# Reshaping a minibinder against TusC

The starting design is a helical minibinder of 85 residues that rests its third and fourth helices against TusC, a sulfurtransferase complex subunit from Microbulbifer.

Target sequence: MPRKSILAICRHAPYGNPLAREGLEAILACAAMDQVPAVLLINDGVFLLLEQDAQQIGEKNLRRNLTALPMFGVETLHLCERSLRERGIDPAQLSLPGTELKLLQNPGAFIGGFDQVLSF

Starting binder sequence: SPAEELERILERLEHVTPENGRETALEIMDILEQHLHDPQHKRRREALAFIRAIIEANPENSREKIELAIVVLRTIAEVLLAEAQ

Predicted complex (target, then binder):
């Protein structure tokens, strides 16, 4: 089965532009086409795992996009440890139903192991 | 045409409200199942079956569950539309 390994990197916070939502939708679409990517949250992309205020006006809550990931076979999210630390985010307080959260200390080595890399 | 039907499904999903969300989701699930015959659609069928089971487990669903169903159905419809073109 000649399947290329794909990594999707999410770099943008869920507020202020559509890139985070478009990235999650692309990940879901790839997975739905049986090309399930690995996923890395890095830089401001780590904010995707913070619970969003349900009363935010004019913005979609991306938590549902994240919760749908394991239904399409994306069962692990990789998180850049440095990105979390620099933003004051305690990884022990992060959770996503049905999904394992794995910390990475060396994202460059991880990224280099993939045939294709998509960045959002 | 199949592409026109999928476009209408996506438009319906964009306009779902809390009041009509459960009924709309269930109707769209029925329509999308008609498009999922290909052996290569196994992951899509499994995702649809999973979300249908969640929605049908109760006669009423929270906003969170309806929103999750919409994400799953939109994902399936968008991929099917891309393949039809």
């Amino acid at each position: 089965m000649p399947r290329k390994s794909i990594l999707a990197i999410c770099r943008h916070a869920p507020y202020g532009n559509p890139l985070a939502r478009e990235g999650l939708e692309a990940i879901l679409a790839c997975a739905a086409m049986d090309q399930v990517p690995a996923v890395l949250l890095i830089n401001d992309g780590v904010f995707l795992l913070l619970e969003q205020d349900a009363q935010q006006i004019g913005e979609k809550n991306l938590r549902r996009n994240l919760t749908a990931l394991p239904m399409f076979g994306v069962e692990t999210l990789h998180l850049c440890e440095r990105s979390l630390r620099e933003r004051g985010i305690d990884p022990a307080q992060l959770s996503l139903p049905g999904t394992e959260l794995k910390l990475l200390q060396n994202p460059g080595a991880f990224i280099g192991g993939f045939d294709q890399v998509l960045s959002f | 045409s199949p592409a026109e039907e999928l476009e209408r499904i996506l438009e319906r999903l964009e306009h779902v409200t809390p009041e009509n969300g459960r009924e709309t989701a269930l109707e769209i699930m029925d329509i999308l199942e008609q498009h999922l015959h290909d052996p290569q659609h196994k992951r899509r069928r499994e995702a649809l079956a999973f979300i249908r089971a969640i929605i049908e487990a109760n006669p009423e669903n929270s906003r969170e569950k309806i929103e999750l169903a919409i994400v799953v159905l939109r994902t399936i419809a968008e991929v099917l539309l891309a393949e039809a073109q």

The binder's A47, F50, L68, V72, T75 and I76 cover a largely hydrophobic patch around the target's M71 and F72. On one side, binder R43 and R44 reach target D34 and A32, while V79 lies against target A29 and M33. On the other, binder E64, E67 and V71 gather around target R64.

All structures here are computed, and every effect on binding reflects how a structure prediction model rates the interface, with nothing measured. Each trial applies its swaps to the binder that is the running best at that point.

## Trial 1: F50L and E64L

Binder F50 rests on target M71, and E64 holds target R64 through a salt bridge, packing and a backbone hydrogen bond. With leucine at both positions, the variant scores far below the starting design and has no reliable pose. Leucine cannot pair with arginine's charge, which may matter, but the two swaps cannot be separated.

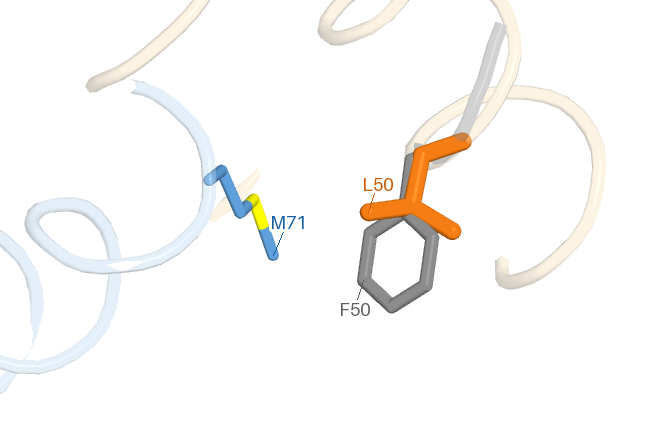
F50L beside target M71, overlaid on the earlier pose, with the old side chain gray, the new one orange and target residues blue. Throughout, dashed lines are the polar contacts of just the one model drawn; the text goes by what most predictions agree on, which may be fewer bonds.

## Trial 2: H35Y and V79A

Binder H35, in helix 2, has no lasting contact with the target, whereas V79 packs against target A29 and M33. The pair scores far below the start, and its placement is uncertain. Alanine offers less packing surface, but tyrosine might equally disturb the binder's own helices.

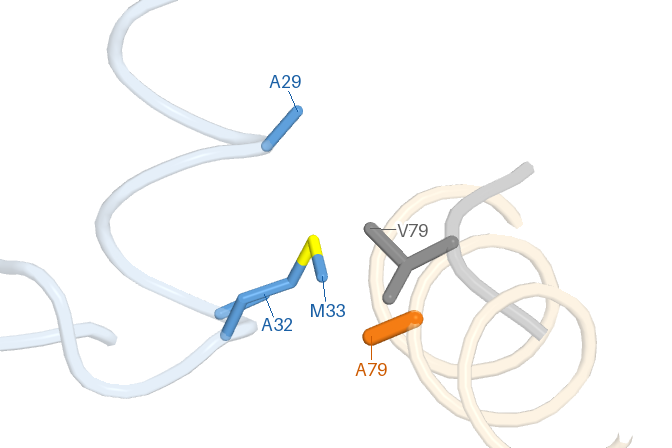
V79A with target A29, A32 and M33.

## Trial 3: R43T, A47P and V72L

Binder R43 forms a salt bridge with target D34, packs on V36 and F72, and hydrogen-bonds to the F72 backbone. Binder A47 touches target M71 and F72, and binder V72 also meets F72. The result scores far below the start, without a convincing pose. Threonine lacks arginine's reach and charge, proline tends to break helices, and leucine adds bulk, so any could contribute.

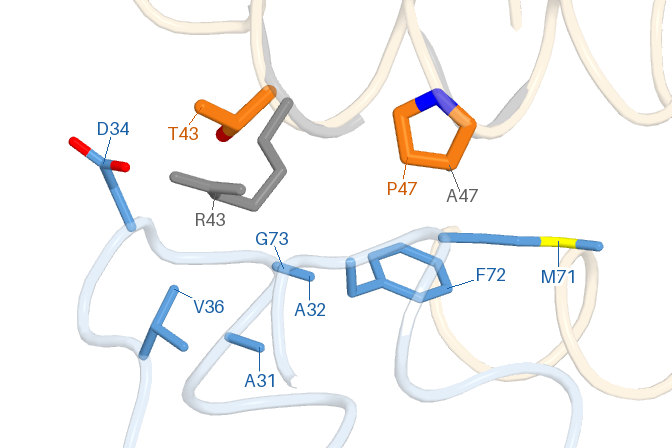
R43T and A47P overlaid on the earlier pose, near target D34, V36, M71 and F72.

## Trial 4: R43H, E64R and V79I

These swaps replace the binder's partners for target D34 (R43), target R64 (E64), and target A29 and M33 (V79). Together they score far below the start, and no dependable complex emerges. Both salt bridges are probably at stake, since histidine is short and mostly neutral, and the new arginine would face a like charge.

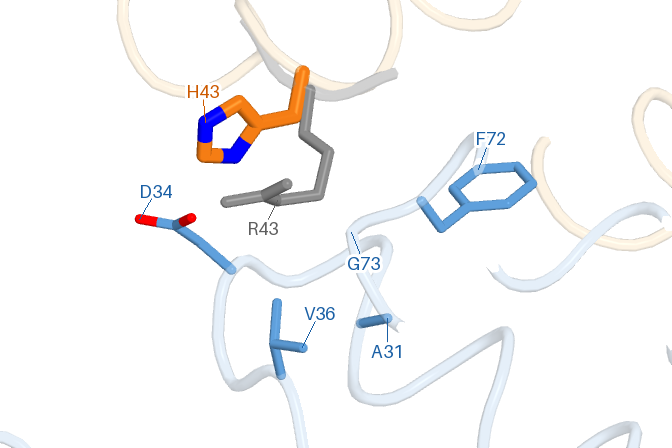
R43H overlaid on the earlier pose, near target D34, V36 and F72.

## Trial 5: R44Q, E64M and L68Q

Binder R44 packs on target A32 and hydrogen-bonds to its backbone, E64 pairs with target R64, and L68 covers target T67, A68 and M71. This variant scores far below the start and cannot be placed with confidence. It removes two charges and puts an amide on a largely hydrophobic surface, all plausible costs.

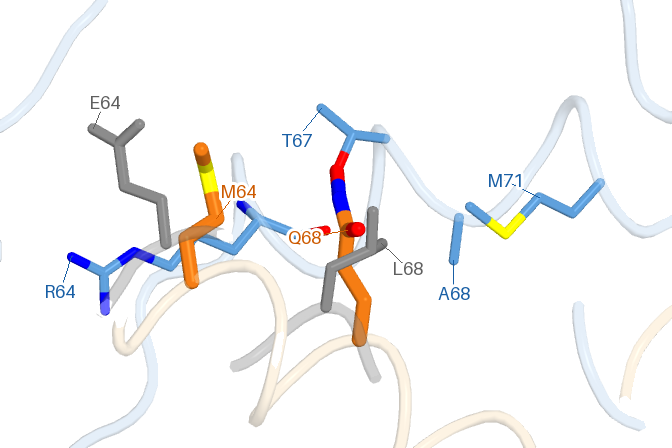
L68Q and E64M with target R64, T67, A68 and M71.

## Trial 6: E14D and R44K

Both swaps preserve charge. Binder E14, in helix 1, makes no steady target contact, and R44 meets target A32. The design scores far below the start, with its pose unresolved. Lysine may not reproduce arginine's hydrogen bond to the target backbone, though aspartate could also weaken helix 1.

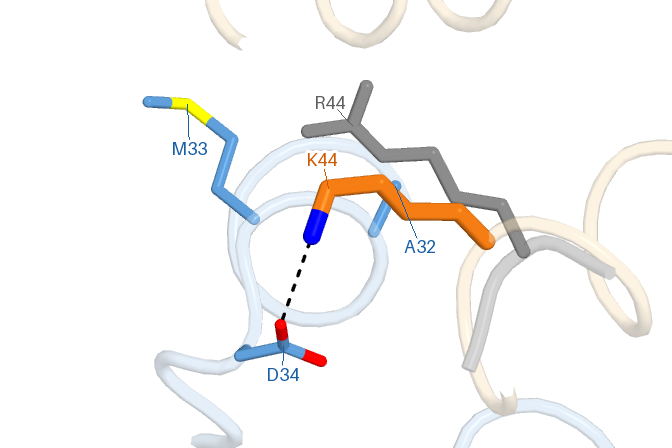
R44K with target A32, M33 and D34.

## Trial 7: D38G and E78K

Neither D38, in a binder loop, nor E78, in helix 4, touches the target consistently. The variant scores above the start and becomes the running best.

K78 now forms a salt bridge with target E25, while G38 stays clear of the target. Binder L68 gains packing on target R64, while R44 loses its packing on target A32 and E64 its backbone hydrogen bond. Replacing an acid with a base near E25 is a reasonable explanation, although the glycine may help too.

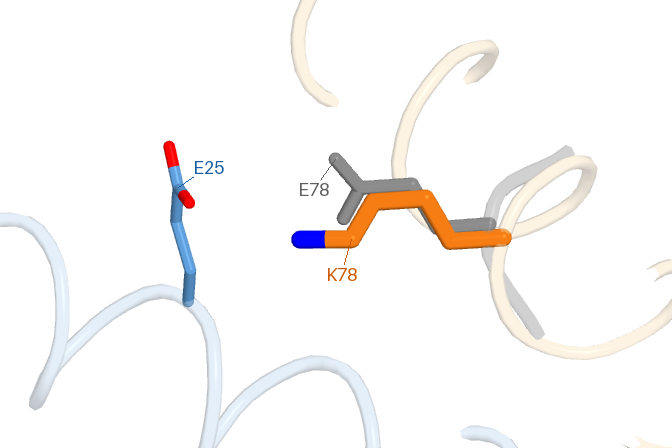
E78K with target E25.

## Trial 8: F50Y, E67K and K78Y

Binder F50 touches target M71, E67 packs and pairs with target R64, and K78 pairs with target E25. Changing all three gives a design that scores far below the running best and lacks a trustworthy pose. The likely trouble is electrostatic, as two salt-bridge partners disappear and lysine brings positive charge toward target R64.

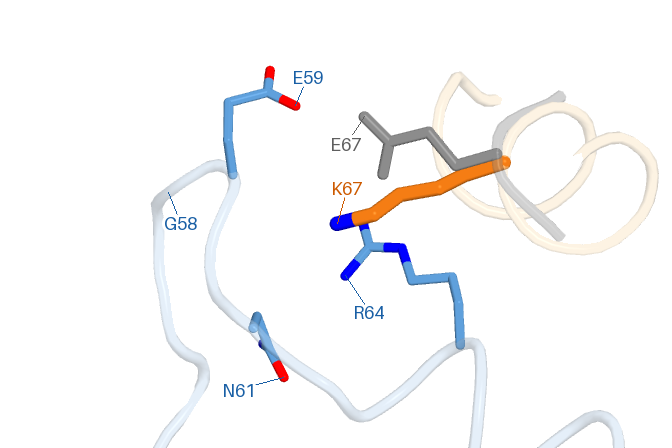
E67K overlaid on the earlier pose, near target E59, N61 and R64.

## Trial 9: R44Y and F50M

Here binder R44 hydrogen-bonds to the backbone of target A32, and F50 lies on target M71. The swaps score far below the running best. Y44 packs on A32 without the hydrogen bond, and M50 still meets M71. Binder I51 gains contact with M71 as A47 loses it, and L68 leaves target R64. Packing may be a poor substitute for the arginine's hydrogen bond.

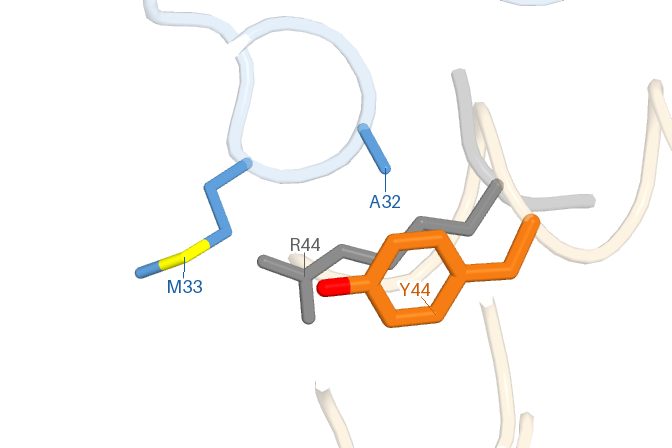
R44Y with target A32 and M33.

## Trial 10: I55L, R74G and V79A

Binder I55 has no steady target contact, R74 by now forms a salt bridge with target E25, and V79 touches target A29 and M33. The combination scores far below the running best. L55 and G74 make no stable contacts, A79 shifts to target A32, and binder A47 loses target M71. Glycine is a likely culprit, since it both removes a bridge and tends to loosen a helix.

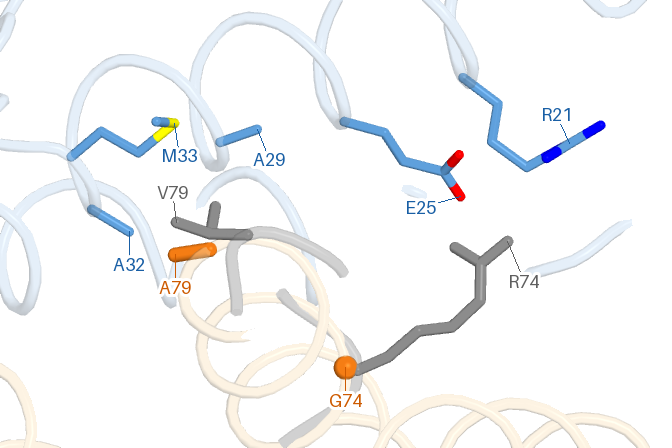
V79A and R74G with target E25, A29, A32 and M33.

## Trial 11: A49N and A82V

Binder A49, in helix 3, and A82, near the end of helix 4, both lack regular contact with the target. The variant scores above the running best and takes its place. Neither new side chain makes a steady contact, and binder L68 loses its packing on target R64. The contacts do not explain the gain.

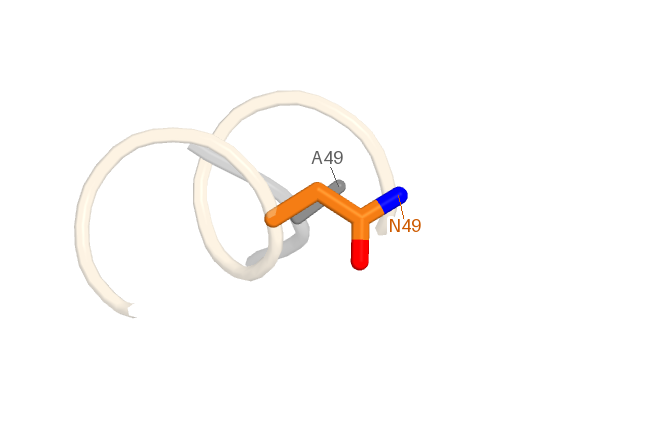
A49N, with no target residue near enough to draw.

## Trial 12: I9V, F50Q and V79A

Binder I9 sits in helix 1 without touching the target steadily, F50 meets target M71, and V79 meets target A29 and M33. This set scores far above the running best, and all three swaps are carried forward.

V9 remains off the interface, Q50 keeps the M71 contact, and A79 moves to target A32. Binder E83 gains packing on target M33 and R43 on target V36, while K78 loses its bridge to target E25. The smaller alanine may let the helix end settle closer. However, V79A also appears in trials 2 and 10, so its effect may depend on its companions, and no single swap can take the credit.

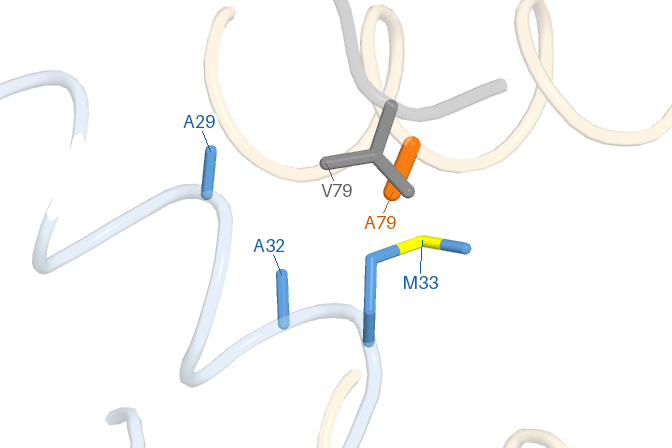
V79A with target A29, A32 and M33.

## Trial 13: R63K and V71S

Binder R63 only grazes target Q56 and E59, while V71 packs against target R64 and N65. With both replaced, the design scores far below the running best. K63 makes no steady contact, and S71 trades the packing for a hydrogen bond to N65. This suggests that nonpolar bulk is useful here even beside polar target residues.

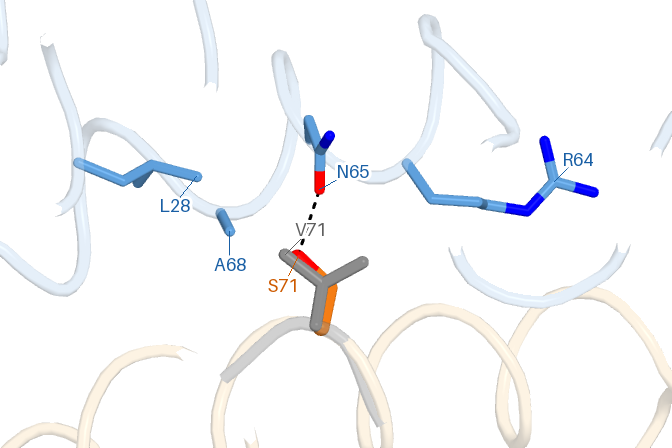
V71S with target L28, R64, N65 and A68.

## Trial 14: Q40R, E46K and V82A

Binder Q40, in a loop, brushes target D34, E46 has no lasting contact, and V82 brushes target M33. The variant scores about level with the running best and is not kept. R40 still only skims D34, and K46 and A82 stay clear of the target. Added positive charge seems to bring little when it forms no salt bridge.

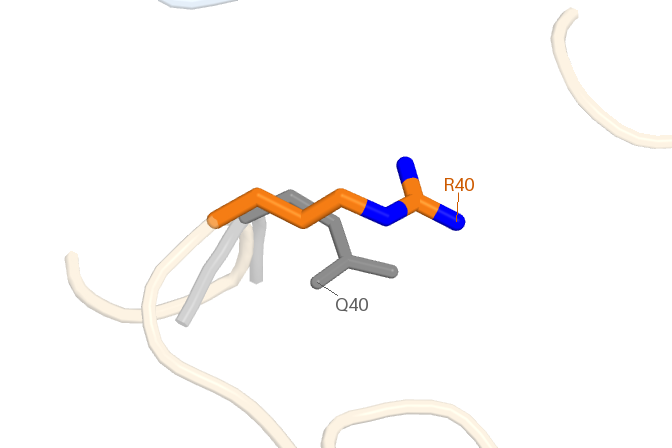
Q40R, with no target residue near enough to draw.

## Trial 15: A47W and A79I

Two small binder residues grow: A47, against target M71 and F72, and A79, against target A32. The outcome scores far below the running best.

W47 adds packing on target A32 and a hydrogen bond to the M71 backbone, and I79 also reaches target M33. Binder E14 and K78 form bridges with target R21 and E25, respectively. Yet binder R43 loses its hold on target V36 and F72, and R74 comes near the like charge of target R21. The added bulk probably displaces contacts worth more than those it creates.

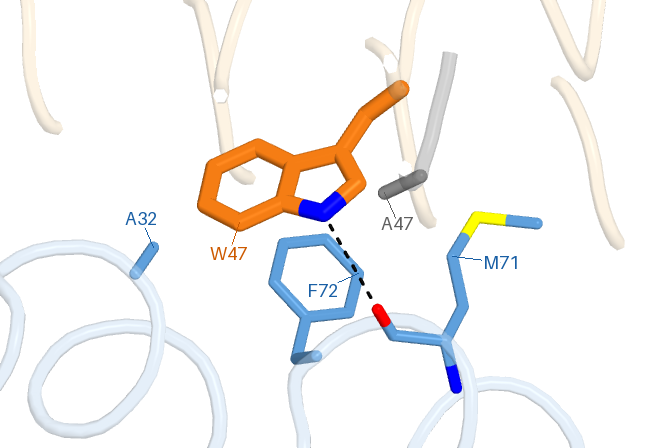
A47W with target A32, M71 and F72.

## Trial 16: R43H, E64Y and A79V

Binder R43 engages target D34, V36 and F72, E64 pairs with target R64, and A79 touches target A32. These swaps score below the running best. H43 keeps only a hydrogen bond to D34. Y64 packs on target R64 and T67 and hydrogen-bonds to T67, while V79 returns to target A29 and M33 and binder E83 loses M33. The new contacts apparently fail to make up for two lost salt bridges.

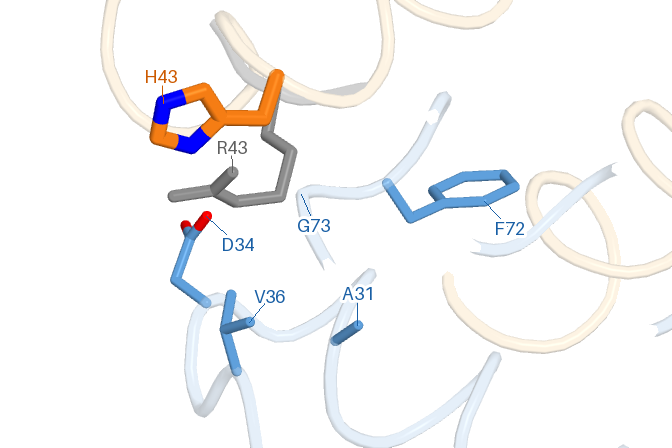
R43H with target D34, V36 and F72.

## Trial 17: A47R and L68R

Binder A47 lies against target M71 and F72, and L68 against target T67 and A68. Arginine at both sites scores far below the running best, leaving no credible pose. Long, charged side chains are probably hard to accommodate on this mostly nonpolar surface.

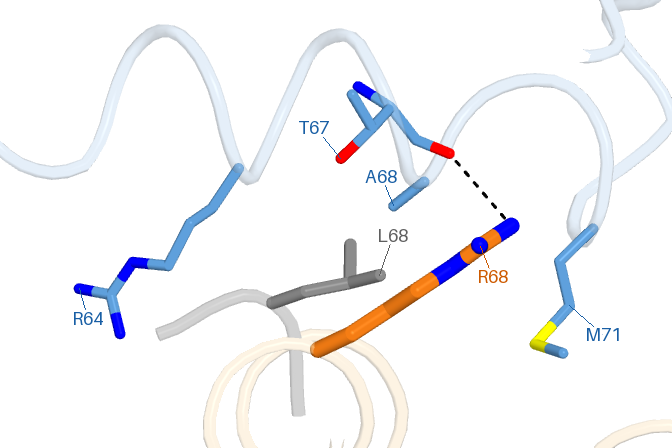
L68R with target R64, T67, A68 and M71.

## Trial 18: R63I and A79K

Binder R63 lightly touches target Q56 and E59, and A79 packs on target A32. The pair scores far below the running best. I63 grazes target I57, and K79 packs on target M33, which binder E83 no longer touches. As in trials 15 and 16, a larger residue at 79 may crowd the helix end, though the loss of R63 could also count.

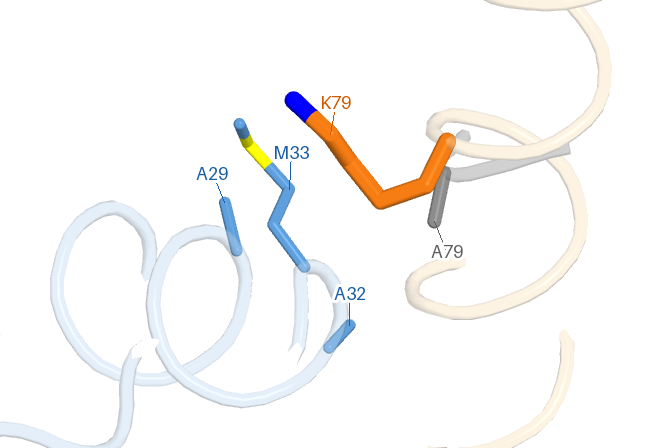
A79K with target A29, A32 and M33.

## The resulting design

The best design overall comes from trial 12 and carries I9V, D38G, A49N, F50Q, E78K, V79A and A82V. It scores far above the start, and its predicted interface is confident.

Final binder sequence: SPAEELERVLERLEHVTPENGRETALEIMDILEQHLHGPQHKRRREALNQIRAIIEANPENSREKIELAIVVLRTIAKALLVEAQ

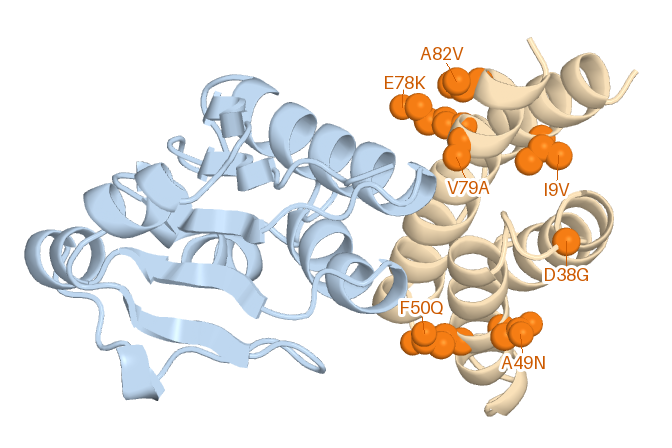
The final complex, with the target pale blue, the binder pale orange and side chains that differ from the start as orange spheres.

## What TusC asks of a binder

Because every trial combines swaps, preferences at single positions remain inferences. The predictions favor a compact, mostly nonpolar center: small A47 against target M71 and F72, with binder L68, V71, V72, T75 and I76 supplying the surrounding packing. Binder position 50 need not be aromatic, since glutamine meets target M71 in the best design. That design also pairs alanine at 79, on target A32, with E83 on target M33.

Around this center, the predictions favor well-placed charges. Binder R43 reaches target D34 and the F72 backbone, R44 reaches the target A32 backbone, E64 and E67 pair with target R64, and R74 pairs with target E25. They disfavor removing these charges, adding bulk at binder positions 47 or 79, making 68 or 71 polar, and putting proline or glycine into the contacting helices.